# Computed Binder Optimization Against a RES Domain-Containing Protein

The target was a RES domain-containing protein from Cytophagia, and the binder was a 67-residue minibinder.

Target sequence: MKVFRLTKSKFASDLSGEGSKLYGGRWNHKGIPCLYLGSSRAMCVLEFSVHVKKEEIPDDLVFVEVILPKCEIFKLTKENLPEDWFSQKISMEIGSNILKENKYLVFQVPSAIIPDEFNYVLNPLHSDFSKVKIKSTVAYHLDERIKQ

Starting binder sequence: SVEDLSIEEARKILAKYIALENGGFGEPGPKQLSTAEDAEKALKYFGPDDPRIIAVFENLIELLKKQ

Backbone model:
């Protein structure tokens, strides 16, 4: 299965989840490593663009295409999440419990920006993590019209 | 100035910087970078090139050491 990351070129090969471990994220508490991946390159651009002003657009972005092995994917959906999952306190707790249980290599989460679209959370501590491959790394310049 | 930033103001600036460096996923909460050790590790890991961001990190580390 193909999933995608938009990141700075110096982090393109770093699948350790150290960044999210250091400061936490929407689906993980600080101290728990994980890697966030978009379902498409377009989803990665959307998730990135909400944080950047036009003058802050980096010139060293890359798309990383990641190949996941065949595996069971635990799916979090609007139907099986509490209605207040938009609260990061709630989503952090849910994601952290899944990561600590370490039953799944990857779980699917709804996007907080477009909840009918989805992203993936990869657990680098899972026994199948060694089967994850980087297929490509390609330079990308964010289209400035996105930030007009 | 950087010297006049509170702990919370410095954390806000660095949270935005960290989000941009990590591709926009996983926006950190207000309790991030809560110890000098955490802030030191983040400074080392993210390796900012911007002198202003480096100065905000260093000032936050100093403030947290005084807590």
């Amino acid at each position: 299965m193909k999933v995608f990351r938009l990141t700075k070129s110096k982090f393109a090969s770093d699948l350790s989840g150290e960044g999210s471990k250091l400061y936490g994220g929407r689906w993980n508490h600080k101290g728990i490593p994980c890697l966030y991946l978009g379902s498409s390159r377009a989803m990665c651009v959307l998730e990135f663009s909400v944080h950047v002003k036009k003058e802050e657009i980096p010139d060293d972005l890359v798309f990383v295409e990641v190949i996941l092995p065949k595996c069971e994917i635990f799916k979090l959906t609007k139907e099986n999440l509490p209605e207040d999952w938009f609260s990061q306190k709630i989503s952090m707790e849910i994601g952290s419990n899944i990561l600590k249980e370490n039953k799944y290599l990857v779980f699917q989460v709804p996007s907080a920006i477009i909840p009918d679209e989805f992203n993936y959370v990869l657990n680098p501590l899972h026994s199948d993590f060694s089967k994850v491959k980087i297929k490509s790394t390609v330079a990308y310049h964010l289209d400035e019209r996105i930030k007009q | 100035s950087v010297e006049d930033l509170s702990i919370e103001e410095a954390r806000k600036i660095l949270a935005k910087y960290i989000a941009l460096e990590n591709g926009g996923f996983g926006e950190p909460g207000p309790k991030q970078l809560s110890t000098a050790e955490d802030a030191e590790k983040a400074l080392k890991y993210f390796g900012p090139d911007d002198p202003r961001i480096i100065a905000v990190f260093e000032n936050l580390i100093e403030l947290l050491k005084k807590q």

Every structure and every binding outcome reported here was computed; none was measured in the laboratory.

## Step 1: E21D/G26S

In the E21D/G26S variant, the interaction with the target was predicted to be preserved, so the working design stayed as it was. Binder Glu21, on helix 1, had packed on target Lys8 and Phe11 and formed a salt bridge with Lys8. Asp21 kept the Phe11 packing and gained a backbone hydrogen bond to target Thr7, but the salt bridge was gone. In the loop, Ser26 sat only loosely near target Gly24 and Gly25. Retaining the negative charge near Lys8 may have helped the swap to be tolerated.

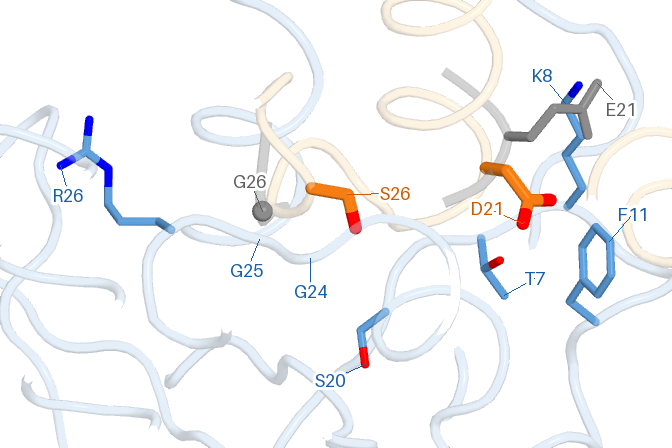
Close-up of E21D/G26S with target residues Lys8, Phe11, Gly24 and Gly25 (old side chains gray, new ones orange, target residues blue). The close-ups each come from a single predicted structure, whose polar contacts are dashed; the description keeps to bonds found in a majority of the models.

## Step 2: E21H/D38T

The predicted verdict on E21H/D38T was greatly reduced binding, and neither swap was kept. Two acidic residues were replaced at once: Glu21, paired with target Lys8, and Asp38 on helix 2, which formed a salt bridge with target Lys30. The model gave no reliable placement for the variant, so its new contacts cannot be read. Losing two negative charges that faced lysines is a plausible cause, but the two effects cannot be separated.

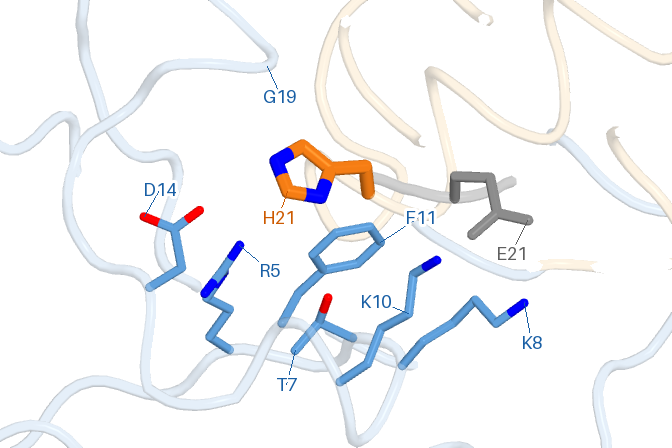
Close-up of E21H with target residues Thr7, Lys8 and Phe11.

## Step 3: Y45M/F46Y

Y45M/F46Y — predicted call: worse. The working design was unchanged. Both residues lie near the end of helix 2. Tyr45 had packed on target Phe11, Glu18, Gly19 and Leu22 and hydrogen-bonded to target Asp14; Phe46 had packed on target Phe11 and Tyr23, with a backbone hydrogen bond to Lys10. The variant's pose was too uncertain to show what replaced these contacts. Met45 lacks both the aromatic ring and the hydroxyl of tyrosine, which may have contributed.

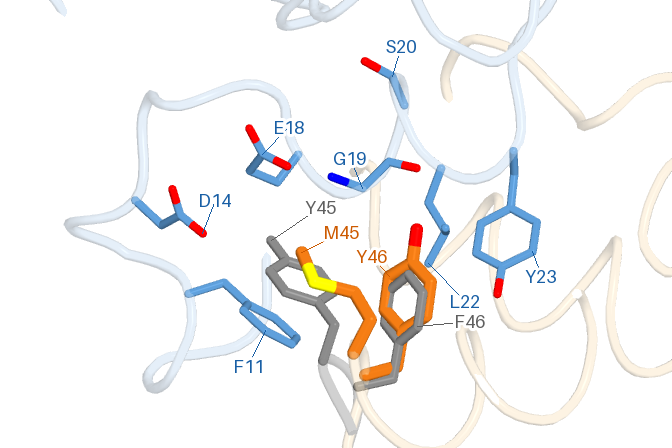
Close-up of Y45M/F46Y with target residues Phe11, Asp14, Leu22 and Tyr23.

## Step 4: D38E/Y45D

In the D38E/Y45D variant, the interaction with the target was predicted to be weakened, and the swaps were dropped. D38E kept the negative charge opposite target Lys30 on a longer side chain. Y45D replaced a large aromatic residue with a small, charged one among target Phe11, Glu18, Gly19 and Leu22. No dependable pose was obtained. The lost aromatic surface at position 45 is a reasonable suspect, though D38E was not tested separately.

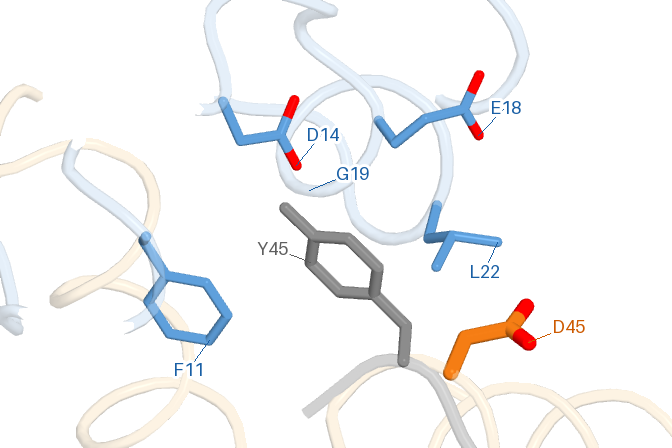
Close-up of Y45D with target residues Phe11, Asp14, Glu18 and Leu22.

## Step 5: I18V

The predicted verdict on I18V was essentially unchanged binding, and Ile18 was retained. This helix 1 residue packed on target Tyr23, and the slightly smaller Val18 did the same. Both side chains are hydrophobic and branched, which probably explains why the contact survived.

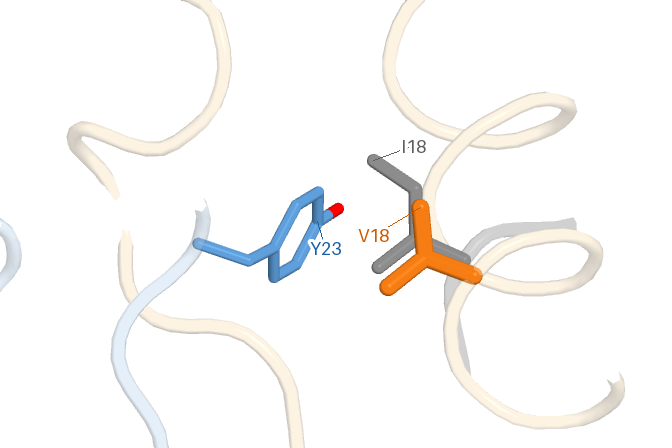
Close-up of I18V with target residue Tyr23.

## Step 6: E27Q/P28Y

E27Q/P28Y — predicted call: no real difference. The working design carried on without either swap. In the loop after helix 1, the backbone of Glu27 had hydrogen-bonded to target Gln88, while Pro28 had packed on target Tyr23. In the variant, the backbone bond to Gln88 came from Tyr28 instead, and Gln27 made only loose contacts. Glu21 also gained a backbone hydrogen bond to target Thr7. The exchange of one set of contacts for another may account for the even result.

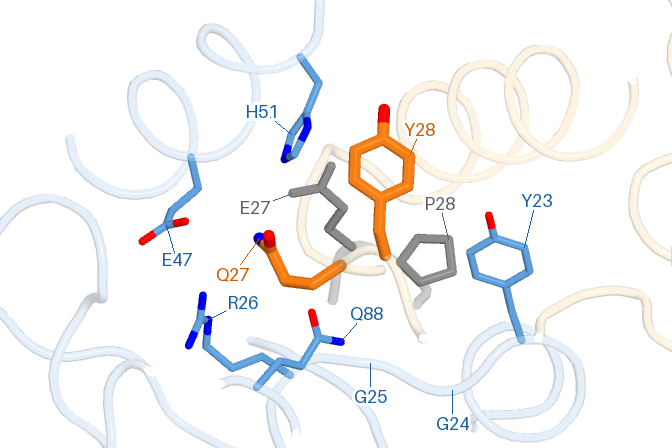
Close-up of E27Q/P28Y with target residues Tyr23, Arg26, His51 and Gln88.

## Step 7: I18F/E27Q

In the I18F/E27Q variant, the interaction with the target was predicted to be preserved at about the same level, so neither swap was carried forward. Phe18 still packed on target Tyr23 and added a backbone hydrogen bond to it. Gln27 kept the backbone bond to target Gln88, and the neighboring Ala19 now packed on target His51. Position 18 thus accommodated a larger, aromatic side chain, presumably because it still offered Tyr23 a hydrophobic surface.

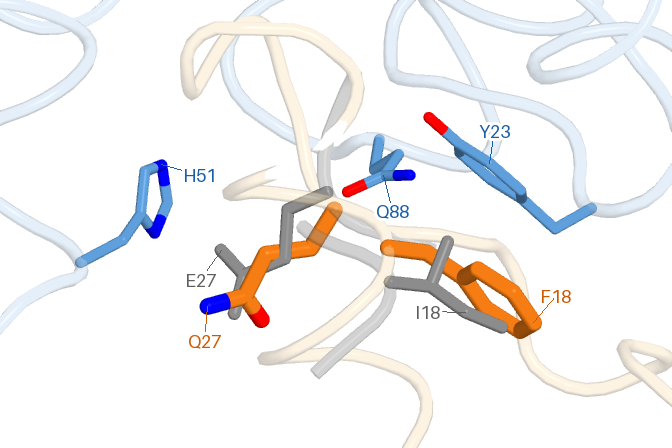
Close-up of I18F/E27Q with target residues Tyr23, His51 and Gln88.

## Step 8: L20I/G26S

The predicted verdict on L20I/G26S was improved binding, and both swaps entered the working design. On helix 1, Leu20 had packed on target Phe48, His51 and Val52; Ile20 kept Phe48 and Val52 but exchanged His51 for Pro58. Ser26 packed on target Tyr23, a contact Pro28 gave up. Elsewhere, Lys16 packed on target Glu56, Ala19 on His51, and Glu21 gained a backbone bond to Thr7. The added contacts may explain the gain, but the pair does not show which swap mattered.

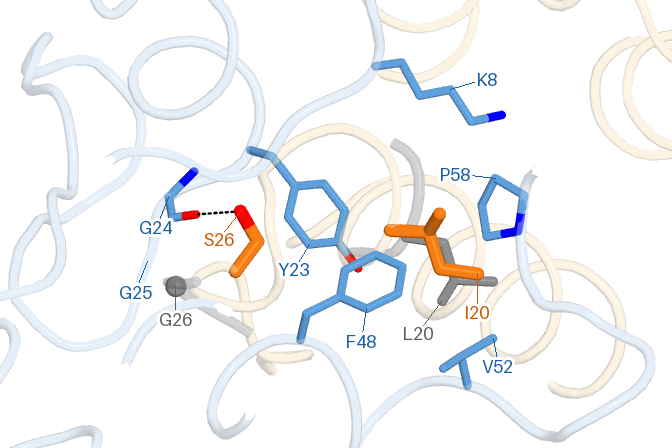
Close-up of L20I/G26S with target residues Tyr23, Phe48, Val52 and Pro58.

## Step 9: A15L/I20Q

A15L/I20Q — predicted call: worse. Ile20 and Ala15 stayed. Ala15, on helix 1, had only grazed target Tyr23, whereas Ile20 packed on target Phe48, Val52 and Pro58. The variant had no trustworthy pose. Putting a polar glutamine into that hydrophobic setting may have been costly, but the larger Leu15 could also have contributed.

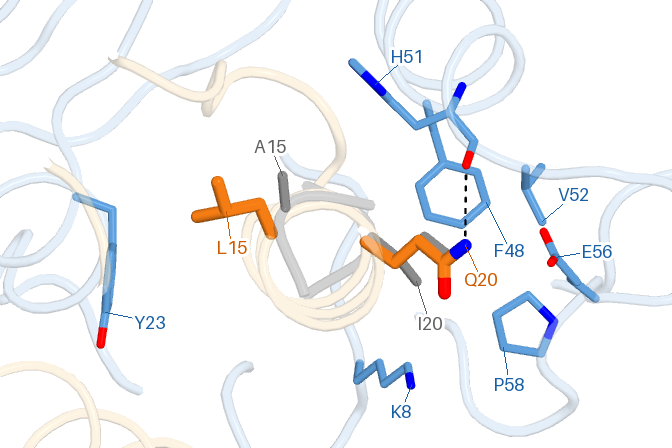
Close-up of A15L/I20Q with target residues Tyr23, Phe48, Val52 and Pro58.

## Step 10: I18L/E21K

In the I18L/E21K variant, the interaction with the target was predicted to be greatly weakened, and the working design stood. I18L exchanged one hydrophobic side chain for another beside target Tyr23. E21K reversed the charge of a residue that formed a salt bridge with target Lys8. The new pose could not be trusted, but placing two positive charges close together is a likely source of trouble.

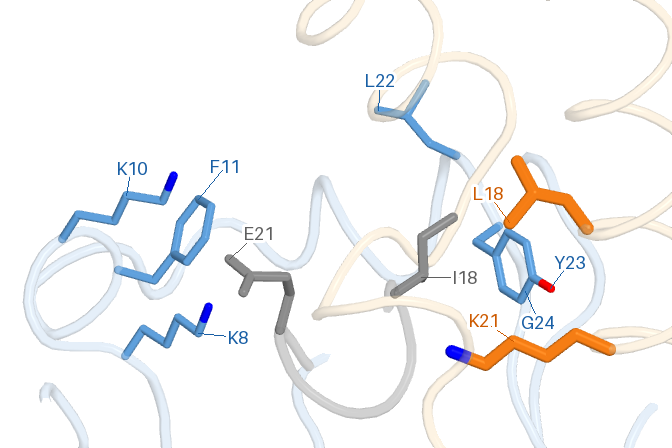
Close-up of I18L/E21K, with the variant laid onto the earlier design's pose, near target residues Lys8, Phe11 and Tyr23.

## Step 11: G29L

The predicted verdict on G29L was greatly improved binding, and Leu29 joined the working design. Gly29, in the loop, had made no lasting contact with the target. Leu29 packed on target Tyr23 and Gly25 and formed a backbone hydrogen bond to Tyr23. Nearby, Asn22 now packed on target Gly19 and Ser26 on Gly25, while Ile20 traded Pro58 for His51. Lys16 and Ala19 lost their packing on Glu56 and His51. As the only swap, G29L accounts for the predicted gain, probably through its added hydrophobic surface.

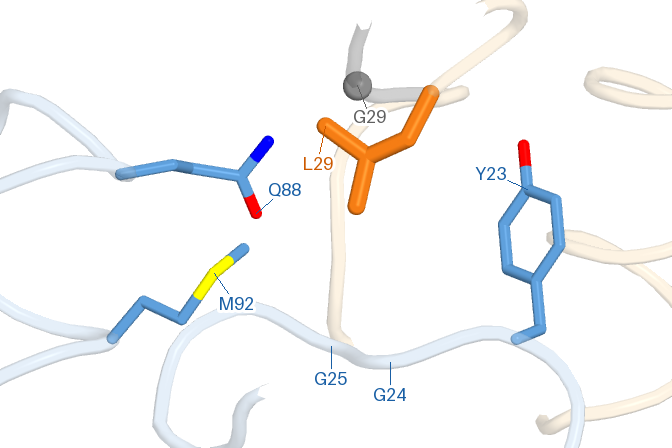
Close-up of G29L with target residues Tyr23, Gly25, Gln88 and Met92.

## Step 12: A42L/G47Q

A42L/G47Q — predicted call: better. Both swaps were carried forward. Ala42, on helix 2, had lacked a steady target contact; Leu42 packed on target Leu22 and Tyr23. Gln47, in the following loop, kept the backbone hydrogen bond to target Lys10 that Gly47 had made. Asp49 gained a salt bridge with Lys10 and Gln32 packed on Lys30, while Phe46 lost its packing on Gly19. The larger hydrophobic residue at 42 is a plausible contributor, but the swaps were not separated.

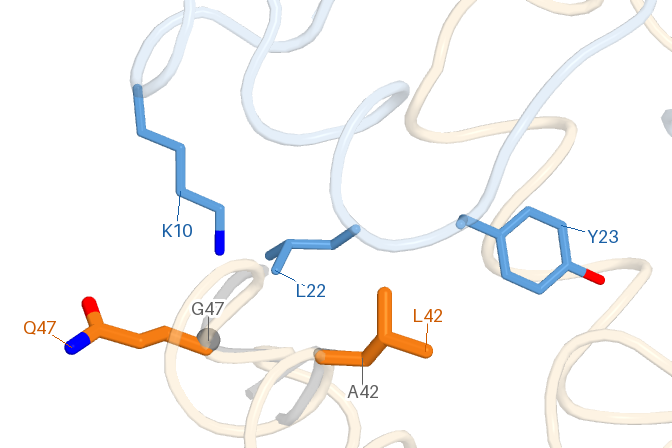
Close-up of A42L/G47Q with target residues Lys10, Leu22 and Tyr23.

## Step 13: K16Y/F25N

In the K16Y/F25N variant, the interaction with the target was predicted to be greatly weakened, so both original residues remained. Lys16, on helix 1, had formed a salt bridge with target Glu56 despite lying near Lys53; Tyr16 packed on His51 instead. Phe25, in the loop, had packed on target Tyr36, Leu37, Gly38, Glu47 and Asn119, and Asn25 retained only Tyr36 and Glu47. The loss of a broad aromatic surface and of a salt bridge may both have contributed.

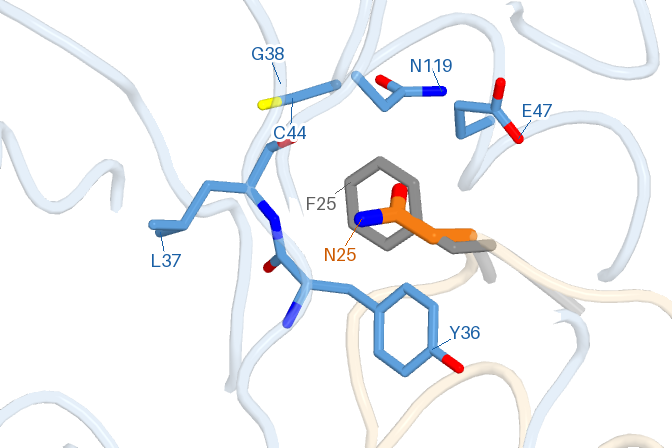
Close-up of F25N with target residues Tyr36, Leu37, Glu47 and Asn119.

## Step 14: L29T

The predicted verdict on L29T was greatly reduced binding, and Leu29 was kept. Its packing on target Tyr23 and its backbone hydrogen bond there both disappeared; Thr29 merely brushed target Gln88. Asn22 lost its hydrogen bond to the backbone of Gly19, and Ser26 lost its contacts with Gly25 and Arg26. Threonine is smaller and more polar than leucine, which may be why it could not replace that contact.

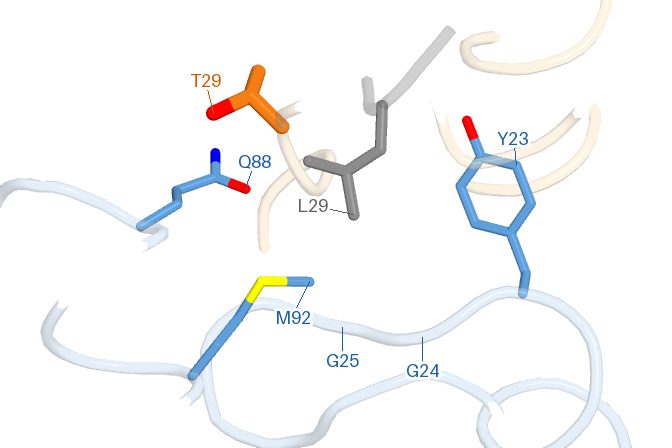
Close-up of L29T with target residues Tyr23, Gly25, Gln88 and Met92.

## Step 15: K16Q/N22Y

K16Q/N22Y — predicted call: much worse. Neither swap was kept. Gln16 replaced the salt bridge to target Glu56 with a hydrogen bond to the backbone of His51. Tyr22, at the end of helix 1, gained packing on target Ser20 and Tyr36 and bonded to the backbone of Ser20 rather than Gly19. Asp49 also lost its salt bridge with Lys10. The loss of charge pairing may have mattered, but the contacts do not show which swap did the damage.

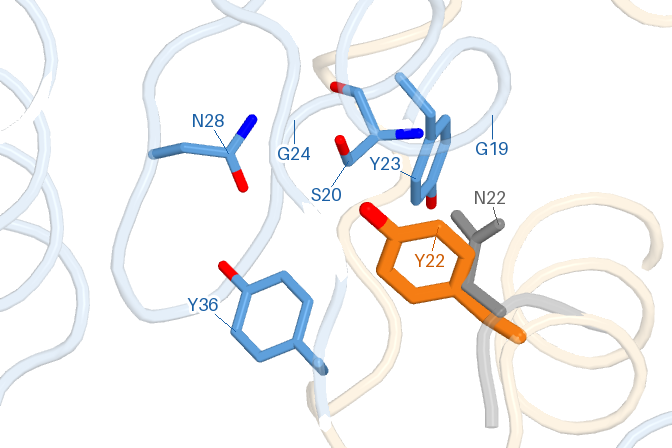
Close-up of N22Y with target residues Gly19, Ser20 and Tyr36.

## Step 16: E21L/L42N

In the E21L/L42N variant, the interaction with the target was predicted to be greatly weakened, and the working design held. Leu21 packed on target Lys8 and Phe11 and made a backbone bond to Arg5, but could not form the salt bridge with Lys8. Asn42 only skimmed target Leu22 and Tyr23, where Leu42 had packed. Lost charge at 21 and lost hydrophobic surface at 42 are both plausible causes.

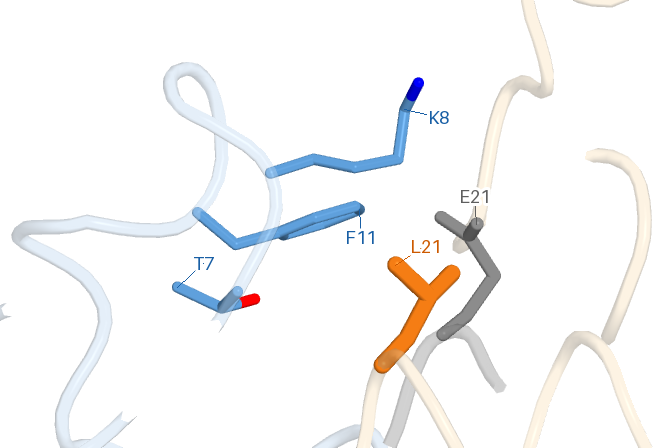
Close-up of E21L with target residues Thr7, Lys8 and Phe11.

## Step 17: E21I/F46Y

The predicted verdict on E21I/F46Y was reduced binding, and both swaps were set aside. Ile21 packed on target Lys8 and Phe11 and made a backbone bond to Thr7, again without the salt bridge. Tyr46 kept Phe46's packing on Phe11 and backbone bond to Lys10. Asn22 lost its contacts with Gly19. The missing charge at 21 may have contributed, though F46Y cannot be excluded.

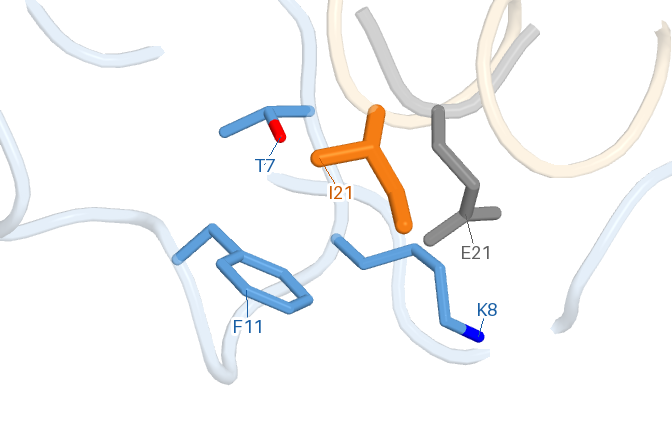
Close-up of E21I with target residues Thr7, Lys8 and Phe11.

## Step 18: G24K

G24K — predicted call: much worse. Gly24 was retained. This loop residue had made a backbone hydrogen bond to target His51. Lys24 instead bonded through its side chain to the backbone of target Gly24. Ile20 lost its packing on His51, and Ser26 its contacts with Gly25 and Arg26. The long, charged side chain probably fitted this close contact poorly.

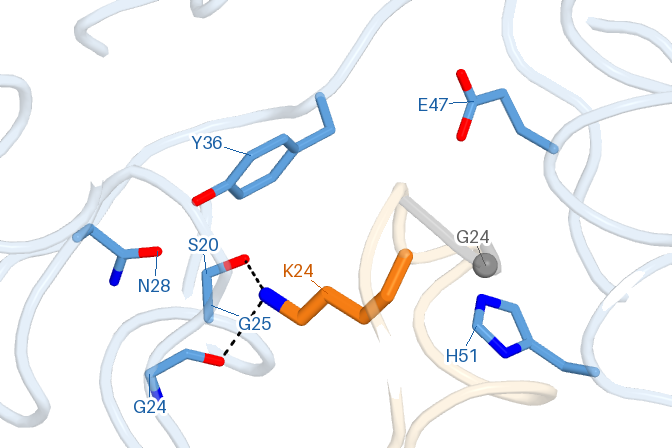
Close-up of G24K with target residues Gly24, Gly25, Glu47 and His51.

## The Best Design

The best design overall was the one reached with A42L/G47Q. It carried L20I, G26S, G29L, A42L and G47Q, and was predicted to bind far better than the start.

Final binder sequence: SVEDLSIEEARKILAKYIAIENGGFSEPLPKQLSTAEDAEKLLKYFQPDDPRIIAVFENLIELLKKQ

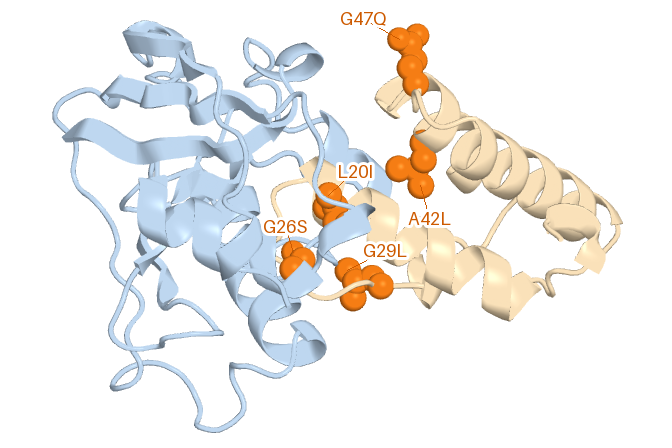
The whole final complex, with the target in pale blue, the binder in pale orange and the side chains that differ from the start as orange spheres.

## What This Target Wants From a Binder

The predictions most clearly favored a hydrophobic side chain at loop position 29, against target Tyr23. Leucine there was tested alone in both directions: gaining it helped greatly, and replacing it with threonine hurt greatly. Glycine at 24 was also supported by a single swap, with lysine strongly disfavored.

Around the same tyrosine, position 18 accepted isoleucine, valine or phenylalanine. Leucine at 42 appeared useful, and isoleucine at 20 suited the neighboring surface of Phe48, His51 and Val52, but both rest on paired swaps. So does the case for aromatic residues at 25, 45 and 46.

Charge mattered too. The predictions favored an acidic residue at 21, near target Lys8: aspartate was tolerated, while histidine, lysine, leucine and isoleucine all appeared in weakened pairs. Lys16 opposite Glu56 and Asp38 opposite Lys30 look worth keeping, though neither was isolated. Position 27 was more forgiving, since glutamine was tolerated twice.

The predictions therefore advise against polar residues at 20, 29 and 42, positive charge at 21, and bulk at 24, with the evidence firmest at 24 and 29.